# Fitting a minibinder to an ABC transporter domain

The starting design is a helical minibinder of 93 residues that meets its target with several helices and an extended loop. The target is an ABC transporter domain-containing protein from Robbsia andropogonis, and the sequence used may be one domain of it.

Target sequence: MTALVETRDLALRLRDYPALHAGDVVQRTDRLALAIHAGDHIALQGPSGTGKSVLLRTLALLDAPVNGSVFYRGHPIAAAAVPRYRRAVAYLPQRPTLSGETVRDALQWPYTFAAHRDHRYDEAAALALTAQAGKPEAFLDNPTATLSGGESQVAALIRAVLLDPDVLLLDEPTAALDPESASVVEALVAQWANGQGPASVTSPAHTAGTRATPARLPRAYVWISHDPAQAARVGTMRWHLVSS

Starting binder sequence: GKSQAEIQKEFIKKVLKNPKNKKFIIESAKEAGFSKELIKKLLKKIEEKDIDKLFKEFLKDKKNSKAFKRFILELKYPPLDEDFDELFKELKK

Backbone model:
């Protein structure tokens, strides 16, 4: 089975080069050979400053590696293909920004780009995800400028799930949430990744233009968490950065 | 180390400098609402190979700066996390 994302000799841009334990495989962060397959639920842990965010940003092609390459579905990623790659492999920062006057505007904004021309914003799916996240419908009308950190995390996550990428790279996505809200978000992401979210999340508009087609591959994610209990809940696989 | 804005600036410069990307650049400019005249100006400036000067001219041109910002975003498809104000400040340097 071809990986969704694969690296070859990938050297992260770090001051120190900790080891990465990917299950039983120990790798050097200056020559990573990683693979993310459909259905992978990966928890990424390690001490602060060991390069967790740099790893995710490098996989998303937001940070340049020192050396090495990232591959998408077995293919190298040319500059012209980067928008389609970032549509498919999306990074969600701990402190997201939201473009637009309202939450609804922020959810709609990605659909104005050429990378999403074959997608349509689905209001029913947005409302279903909002309800699933424990927010009232009115949340979509809230001004983005007045959102709390937790509200911003929820809105950005709804935006990301609505876009339905192949891989989500999640940088402490519940850090600003209380435990109950974090549990709701964990369930939302798990359901999305397993293809079991609200009926409109798996909209045919998200798959290659036709939908009586073969089943879409399960989605994958890498979830940075500093909480071992959360990591155990969200990940069936573990990546761990070890101080050098 | 380089800031995230500096890293993205270098990426955009590499995209614009590579002749293989010409079709992609034209398509991105059309999506951003460039007129045929503005696309010709853009391509001429790219051929002059001073991309930093290109950034300054288009971003400081009040008539066209909004379209140019959108063009930059079409080239890279914005990540959900990026602070675009800092990127555009960096491009203006």
């Amino acid at each position: 089975m071809t990986a969704l994302v694969e690296t070859r000799d990938l050297a992260l841009r770090l001051r120190d080069y900790p080891a990465l334990h990917a299950g039983d495989v120990v790798q050097r962060t200056d020559r990573l050979a990683l693979a993310i397959h459909a259905g992978d639920h990966i928890a990424l842990q390690g001490p602060s400053g060991t390069g967790k965010s740099v790893l995710l940003r490098t996989l998303a092609l937001l940070d340049a590696p020192v050396n090495g390459s990232v591959f998408y579905r077995g293919h190298p990623i040319a500059a012209a293909a980067v928008p389609r790659y970032r549509r498919a492999v999306a990074y969600l920062p701990q402190r997201p920004t939201l473009s637009g006057e309202t939450v609804r505007d922020a959810l709609q904004w990605p659909y104005t780009f050429a990378a999403h021309r074959d997608h349509r914003y689905d209001e029913a799916a947005a409302l279903a995800l909002t309800a699933q996240a424990g927010k009232p419908e009115a949340f979509l009308d809230n001004p983005t400028a007045t959102l709390s950190g937790g509200e911003s995390q929820v809105a950005a996550l709804i935006r990301a799930v609505l876009l339905d990428p192949d891989v989500l790279l999640l940088d402490e996505p519940t850090a600003a949430l209380d435990p109950e809200s974090a549990s709701v978000v964990e369930a939302l992401v798990a359901q999305w990744a397993n293809g079991q979210g609200p009926a409109s999340v798996t909209s045919p508009a998200h798959t290659a233009g036709t939908r009586a087609t073969p089943a879409r591959l399960p989605r994958a994610y890498v979830w940075i968490s500093h909480d071992p209990a959360q990591a155990a809940r969200v990940g069936t696989m573990r990546w761990h950065l070890v101080s050098s | 180390g380089k800031s995230q804005a500096e890293i993205q600036k270098e990426f955009i410069k590499k995209v614009l400098k590579n002749p293989k990307n010409k079709k992609f650049i034209i398509e991105s400019a059309k999506e951003a609402g460039f007129s045929k005249e503005l696309i010709k100006k853009l391509l001429k400036k790219i051929e002059e190979k001073d991309i930093d000067k290109l950034f300054k001219e288009f971003l400081k041109d009040k008539k066209n700066s909004k379209a140019f910002k959108r063009f930059i975003l079409e080239l890279k498809y914005p990540p959900l996390d990026e602070d675009f104000d800092e990127l555009f400040k960096e491009l203006k340097k």

Binder helix 1 lies against target R57, L62, D63 and V82, while helix 2 reaches target A80, P83, A114 and R117. Helix 5 rests on a largely aromatic patch around target W109 and F113. The following loop, binder Y77 to E82, runs past target R86, R159, P93 and T97, and helix 6 returns to target W109.

All structures and changes in binding described here come from computation, not from experiment. Each variant is compared with the parent sequence, meaning the best design up to that point.

## Helix 2, the loop and helix 6

Against the parent sequence, the variant with E31->R and L80->I is predicted to lose heavily on affinity. In the parent, binder E31 forms a salt bridge with target R117, and binder L80 lies against target R159, A160 and L163. The variant cannot be placed reliably on the target, so its contacts are unknown. An arginine facing target R117 would plausibly turn attraction into repulsion, but the branched isoleucine may also strain the loop. Neither mutation is kept.

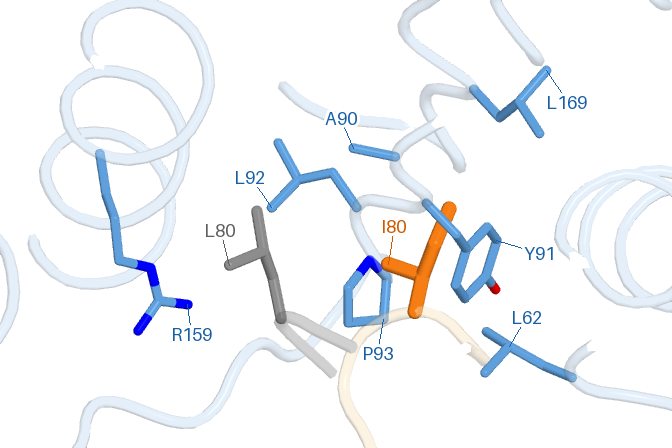
Binder L80->I, laid onto the earlier design's pose near target Y91, P93 and R159, with the old side chain gray, the new one orange and target residues blue. Each close-up shows one of several predicted models, with close polar atoms joined by dashes; the description keeps to bonds found in a majority of the models.

The L87->F mutation greatly boosts predicted affinity for the target. Binder position 87 is in helix 6, and neither leucine nor phenylalanine makes a lasting contact with the target, so direct contacts do not explain the gain. The larger ring may improve packing within the binder and help to position the nearby loop. This variant becomes the parent sequence.

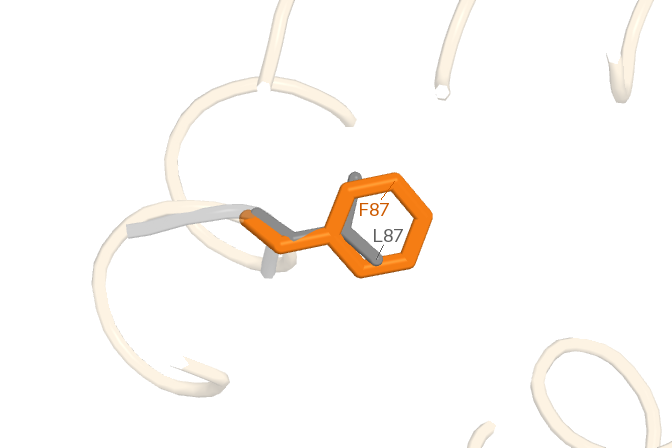
Binder L87->F, with no target residue close enough to be drawn.

The joint effect of P79->S and L80->Q on predicted binding is positive. Both lie in the binder's loop, where serine keeps the proline's contact with target L62. In the current parent, binder L80 touches target W109, P110 and R159, with a hydrogen bond from its backbone to that arginine. Glutamine instead lies against target P93 and R159, hydrogen bonds to R159, and uses its backbone to bond with target T97.

A polar side chain seems to suit this mixture of charged and backbone groups, although removing the proline may also free the loop to adjust. The gain comes even though binder Y77 leaves target F113 and binder D81 leaves target P96 and T97. Both mutations are carried forward.

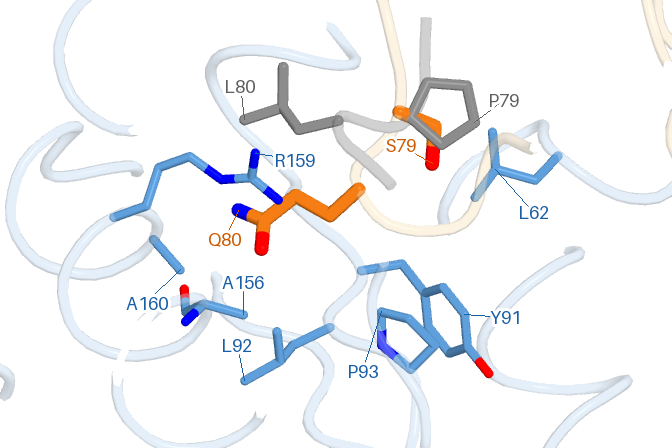
Binder P79->S and L80->Q, with target L62, P93, A156 and R159.

## Helix 1 and the flanks of the loop

For binding to the target, F11->Y together with F84->L is predicted to be beneficial. Binder position 11, in helix 1, still rests on target V82, and position 84, in helix 6, still rests on target W109. The new contact is elsewhere, between binder V15 and target A79, which suggests that helix 1 settles a little differently. Leucine appears to offer the tryptophan enough nonpolar surface, but the gain cannot be assigned to either mutation alone. Both join the parent sequence.

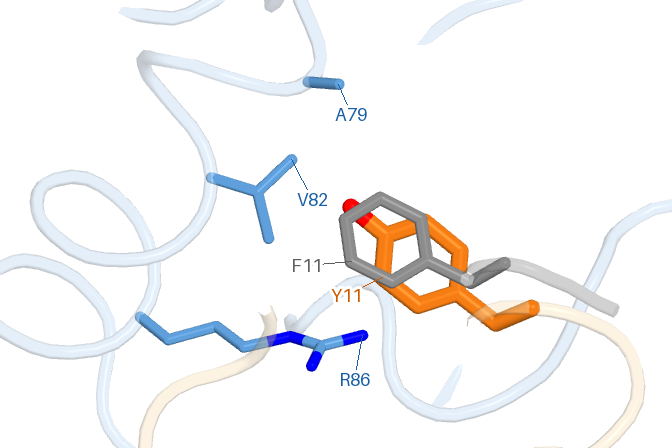
Binder F11->Y, with target A79, V82 and R86.

The variant with K76->I and E82->L wins on computed affinity against the parent sequence. Binder position 76, at the end of helix 5, bonds to target R86 through its backbone, and loop position 82 does the same with target T97. Both hydrogen bonds survive the change of side chains. Isoleucine removes a positive charge that sat close to target R86, a likely source of repulsion, though the leucine may contribute too. Binder Y77 also regains target F113, and binder Q80 now touches target A156 and bonds to its backbone. Both mutations are kept.

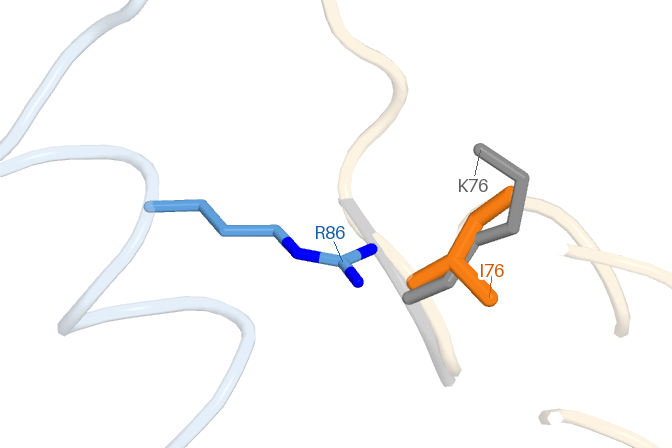
Binder K76->I beside target R86.

## Around target W109, T112 and R117

The E31->Q mutation leaves predicted affinity for the target about the same. In binder helix 2, glutamine keeps the contact with target A114 but, being uncharged, gives up the salt bridge to target R117. That bridge therefore seems to add little, as is common when water competes for both charges. The parent retains E31.

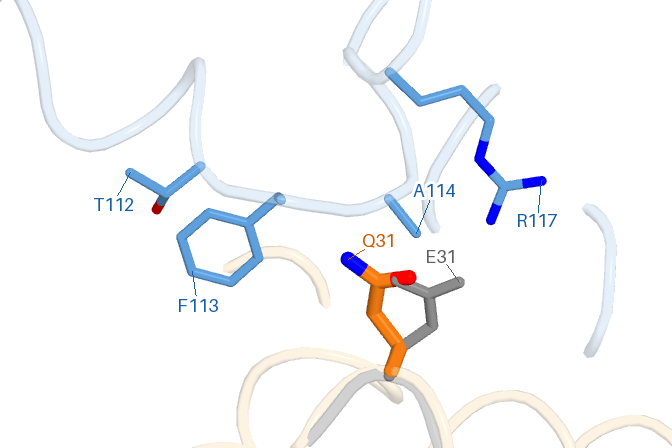
Binder E31->Q, with target T112, F113, A114 and R117.

The effect of L84->M on modelled binding is neutral. Methionine in binder helix 6 lies against target W109 just as leucine does. The two are nonpolar and similar in size, and the broad face of the tryptophan apparently accepts either. Leucine stays.

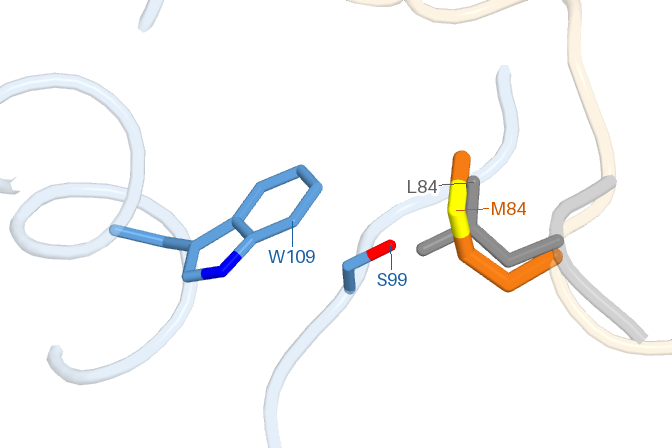
Binder L84->M, with target S99 and W109.

For binding to the target, R70->I combined with Q80->I is predicted to be harmful. Binder R70, in helix 5, lies across target T112 and F113 and hydrogen bonds to both the side chain and backbone of T112. Binder Q80 ties the loop to target P93, T97, A156 and R159. Neither isoleucine holds a steady contact, and binder L82 loses its backbone bond to target T97. A short nonpolar side chain probably lacks the reach and hydrogen bonding these sites use, although the cost cannot be divided between them. The parent is unchanged.

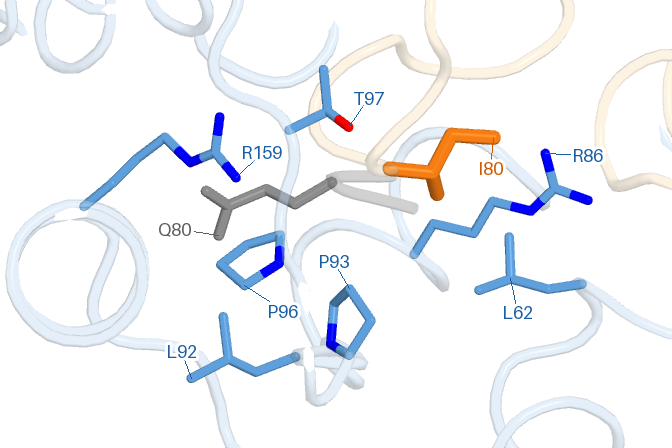
Binder Q80->I, with target P93, P96, T97 and R159.

## The loop beside target R86 and L62

Against the parent sequence, the variant with I76->W and Y77->D loses by a wide margin on predicted affinity. Binder Y77 nestles among target P83, R86, R87, F113, A115 and H116. Aspartate still hydrogen bonds to target H116 and adds a bond to the backbone of target R87, but its packing shrinks to P83 and R86. Binder W76 only grazes those same residues and lacks the isoleucine's backbone bond to R86. Contacts also shift in helix 1, helix 5 and the loop. Loss of the aromatic ring is a likely cause, though the bulky tryptophan may share the blame, and both mutations are dropped.

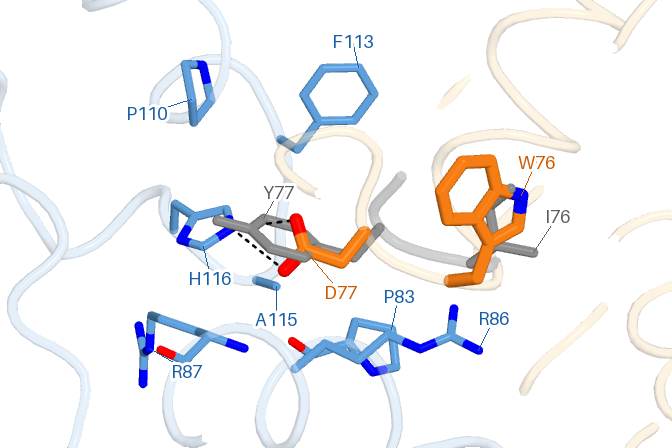
Binder I76->W and Y77->D, with target P83, R86, R87, F113 and H116.

The S79->H mutation is expected to spare affinity for the target. Histidine touches target L62 from the binder's loop, as serine does. The backbone of binder P78 gains a hydrogen bond to target R159, while binder Q4 loses its bonds to target L62 and D63, and binder Y77 slips off target F113. These changes may roughly cancel, and the parent keeps serine.

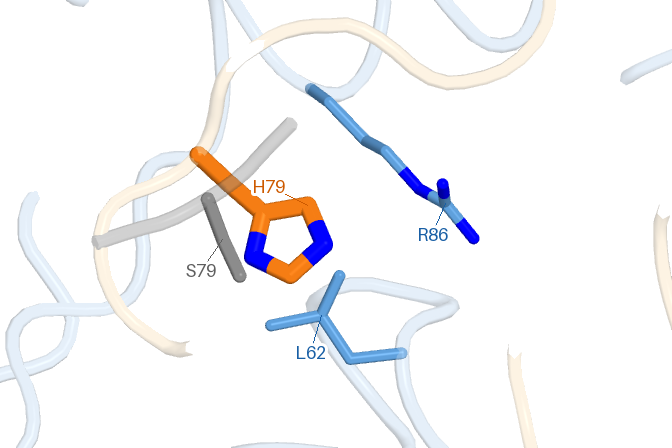
Binder S79->H, with target L62 and R86.

The combined effect of I7->M and S79->L on computed binding is neutral. Binder position 7, in helix 1, still meets target D63, and position 79 still meets target L62. Binder P78 gains contact with target P110 and R159, while binder Q4, Y77 and Q80 give up some of their interactions. Position 79 thus seems to tolerate quite different side chains. Neither mutation is adopted.

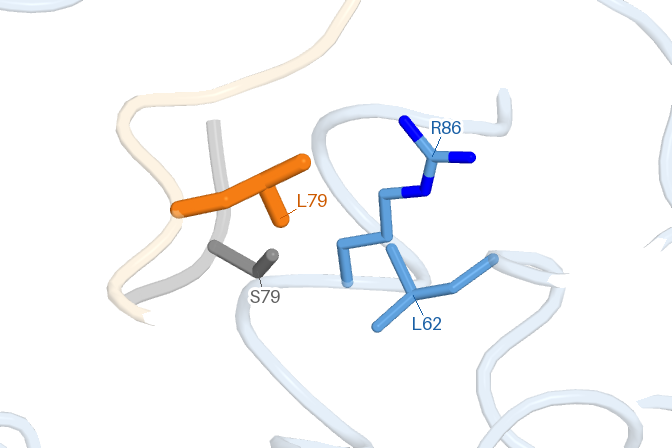
Binder S79->L, with target L62 and R86.

## The aromatic patch and its neighbours

For binding to the target, Q4->M with E74->P is predicted to be severely harmful. In the parent, Q4 of helix 1 hydrogen bonds to target D63 and the backbone of target L62. Binder E74, in helix 5, rests on target F113 and bonds to the backbone of target A114. No dependable bound arrangement emerges for the variant. Neither new side chain can reproduce those bonds, and proline may distort the helix as well, so either mutation could be responsible. Both are discarded.

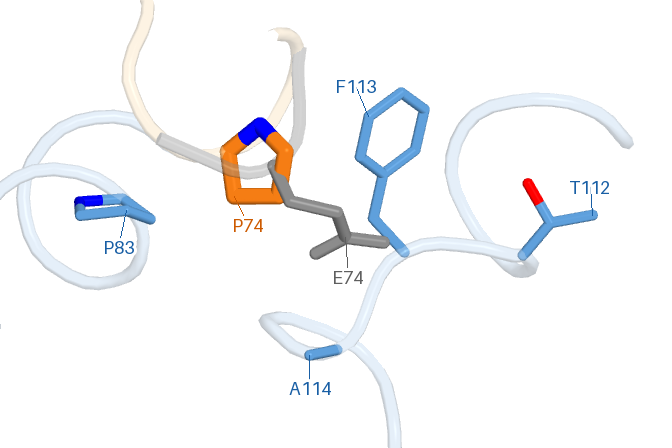
Binder E74->P, laid onto the earlier design's pose near target P83, T112, F113 and A114.

The variant with E74->R and L84->W falls far behind the parent sequence on predicted affinity. It alters the binder residues that meet target F113, A114 and W109, and its position on the target is too uncertain to show new contacts. Arginine cannot accept a hydrogen bond as glutamate does, and it brings positive charge toward target R117. Tryptophan may also be too large for the space beside target W109. These explanations remain unseparated, and the parent stands.

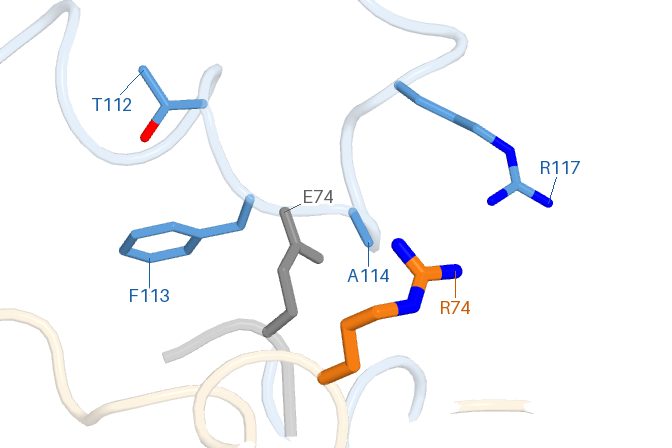
Binder E74->R, with target T112, F113, A114 and R117.

The L84->G mutation compromises predicted affinity for the target. Without a side chain, binder position 84 loses its hold on target W109. The loop changes too, as binder Y77 leaves target A115 and binder Q80 leaves target A156. Since phenylalanine, leucine and methionine all reach the tryptophan, lost nonpolar packing is a reasonable explanation, and glycine may also loosen helix 6. Leucine is retained.

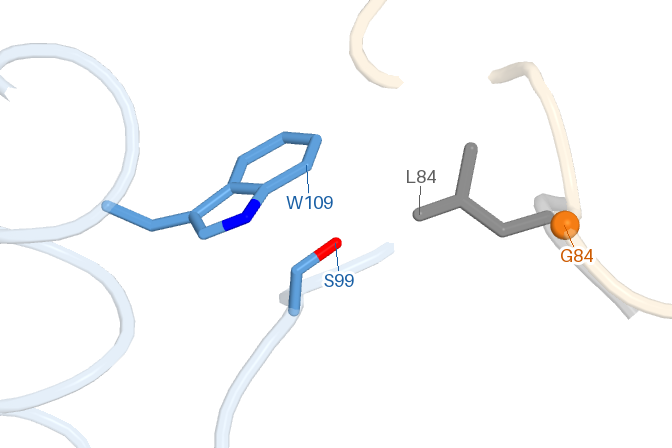
Binder L84->G, with target S99 and W109.

The effect of F24->W together with Y77->F on modelled binding is negative. In binder helix 2, tryptophan covers target A79, A80 and P83, as the parent's phenylalanine does. Binder F77 keeps most of the tyrosine's packing, trading target A115 for P110, but has no hydroxyl to bond with target H116. That missing bond is the most visible explanation, although extra bulk at binder position 24 may also count. Neither mutation is kept.

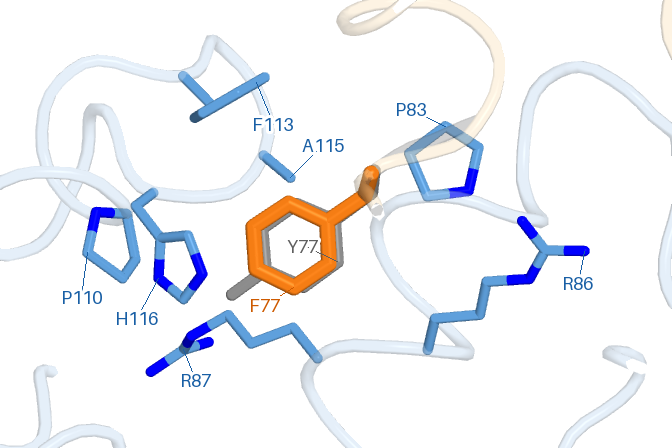
Binder Y77->F, with target P83, R86, R87, P110, F113 and H116.

## The whole interface

The best design overall carries F11->Y, K76->I, P79->S, L80->Q, E82->L, F84->L and L87->F, and it is predicted to bind far better than the starting design.

Final binder sequence: GKSQAEIQKEYIKKVLKNPKNKKFIIESAKEAGFSKELIKKLLKKIEEKDIDKLFKEFLKDKKNSKAFKRFILELIYPSQDLDLDEFFKELKK

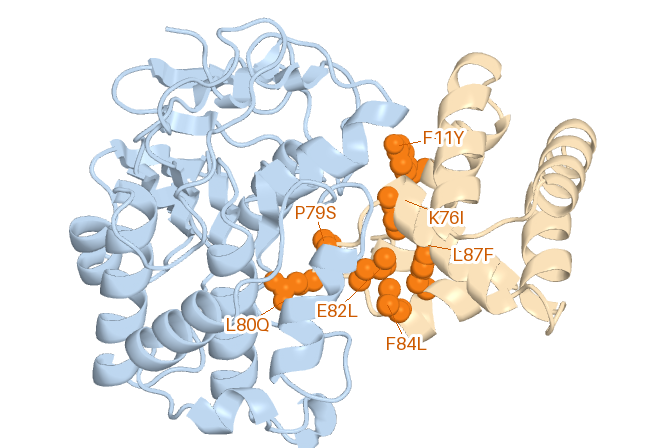
The final complex, with the target pale blue, the binder pale orange and the side chains that differ from the start shown as orange spheres.

The predictions favor a binder that covers target W109 and F113 with nonpolar surface and forms hydrogen bonds around them. Binder L73, P78 and a medium-sized hydrophobic residue at 84, leucine or methionine, provide the cover, while binder R70 and E74 bond to target T112 and A114. In the loop, the favored residues are tyrosine at 77, which combines ring packing with a bond to target H116, and glutamine at 80, which engages target T97, A156 and R159. Binder Q4 and Q8 add hydrogen bonds around target L62, and binder Y11, V15 and F24 cover the target helix from A79 to P83.

Phenylalanine at binder position 87 gives the only predicted gain traced to a single mutation, despite lying outside the contacts. An uncharged residue at binder position 76 appears to suit target R86, while position 79 is permissive and position 31 accepts glutamine. The predictions argue against glycine at binder position 84. With less certainty, because these mutations come in pairs, they also argue against arginine at 31 or 74, proline in helix 5, isoleucine at 70 or 80, and removing either the ring or the hydroxyl of binder Y77.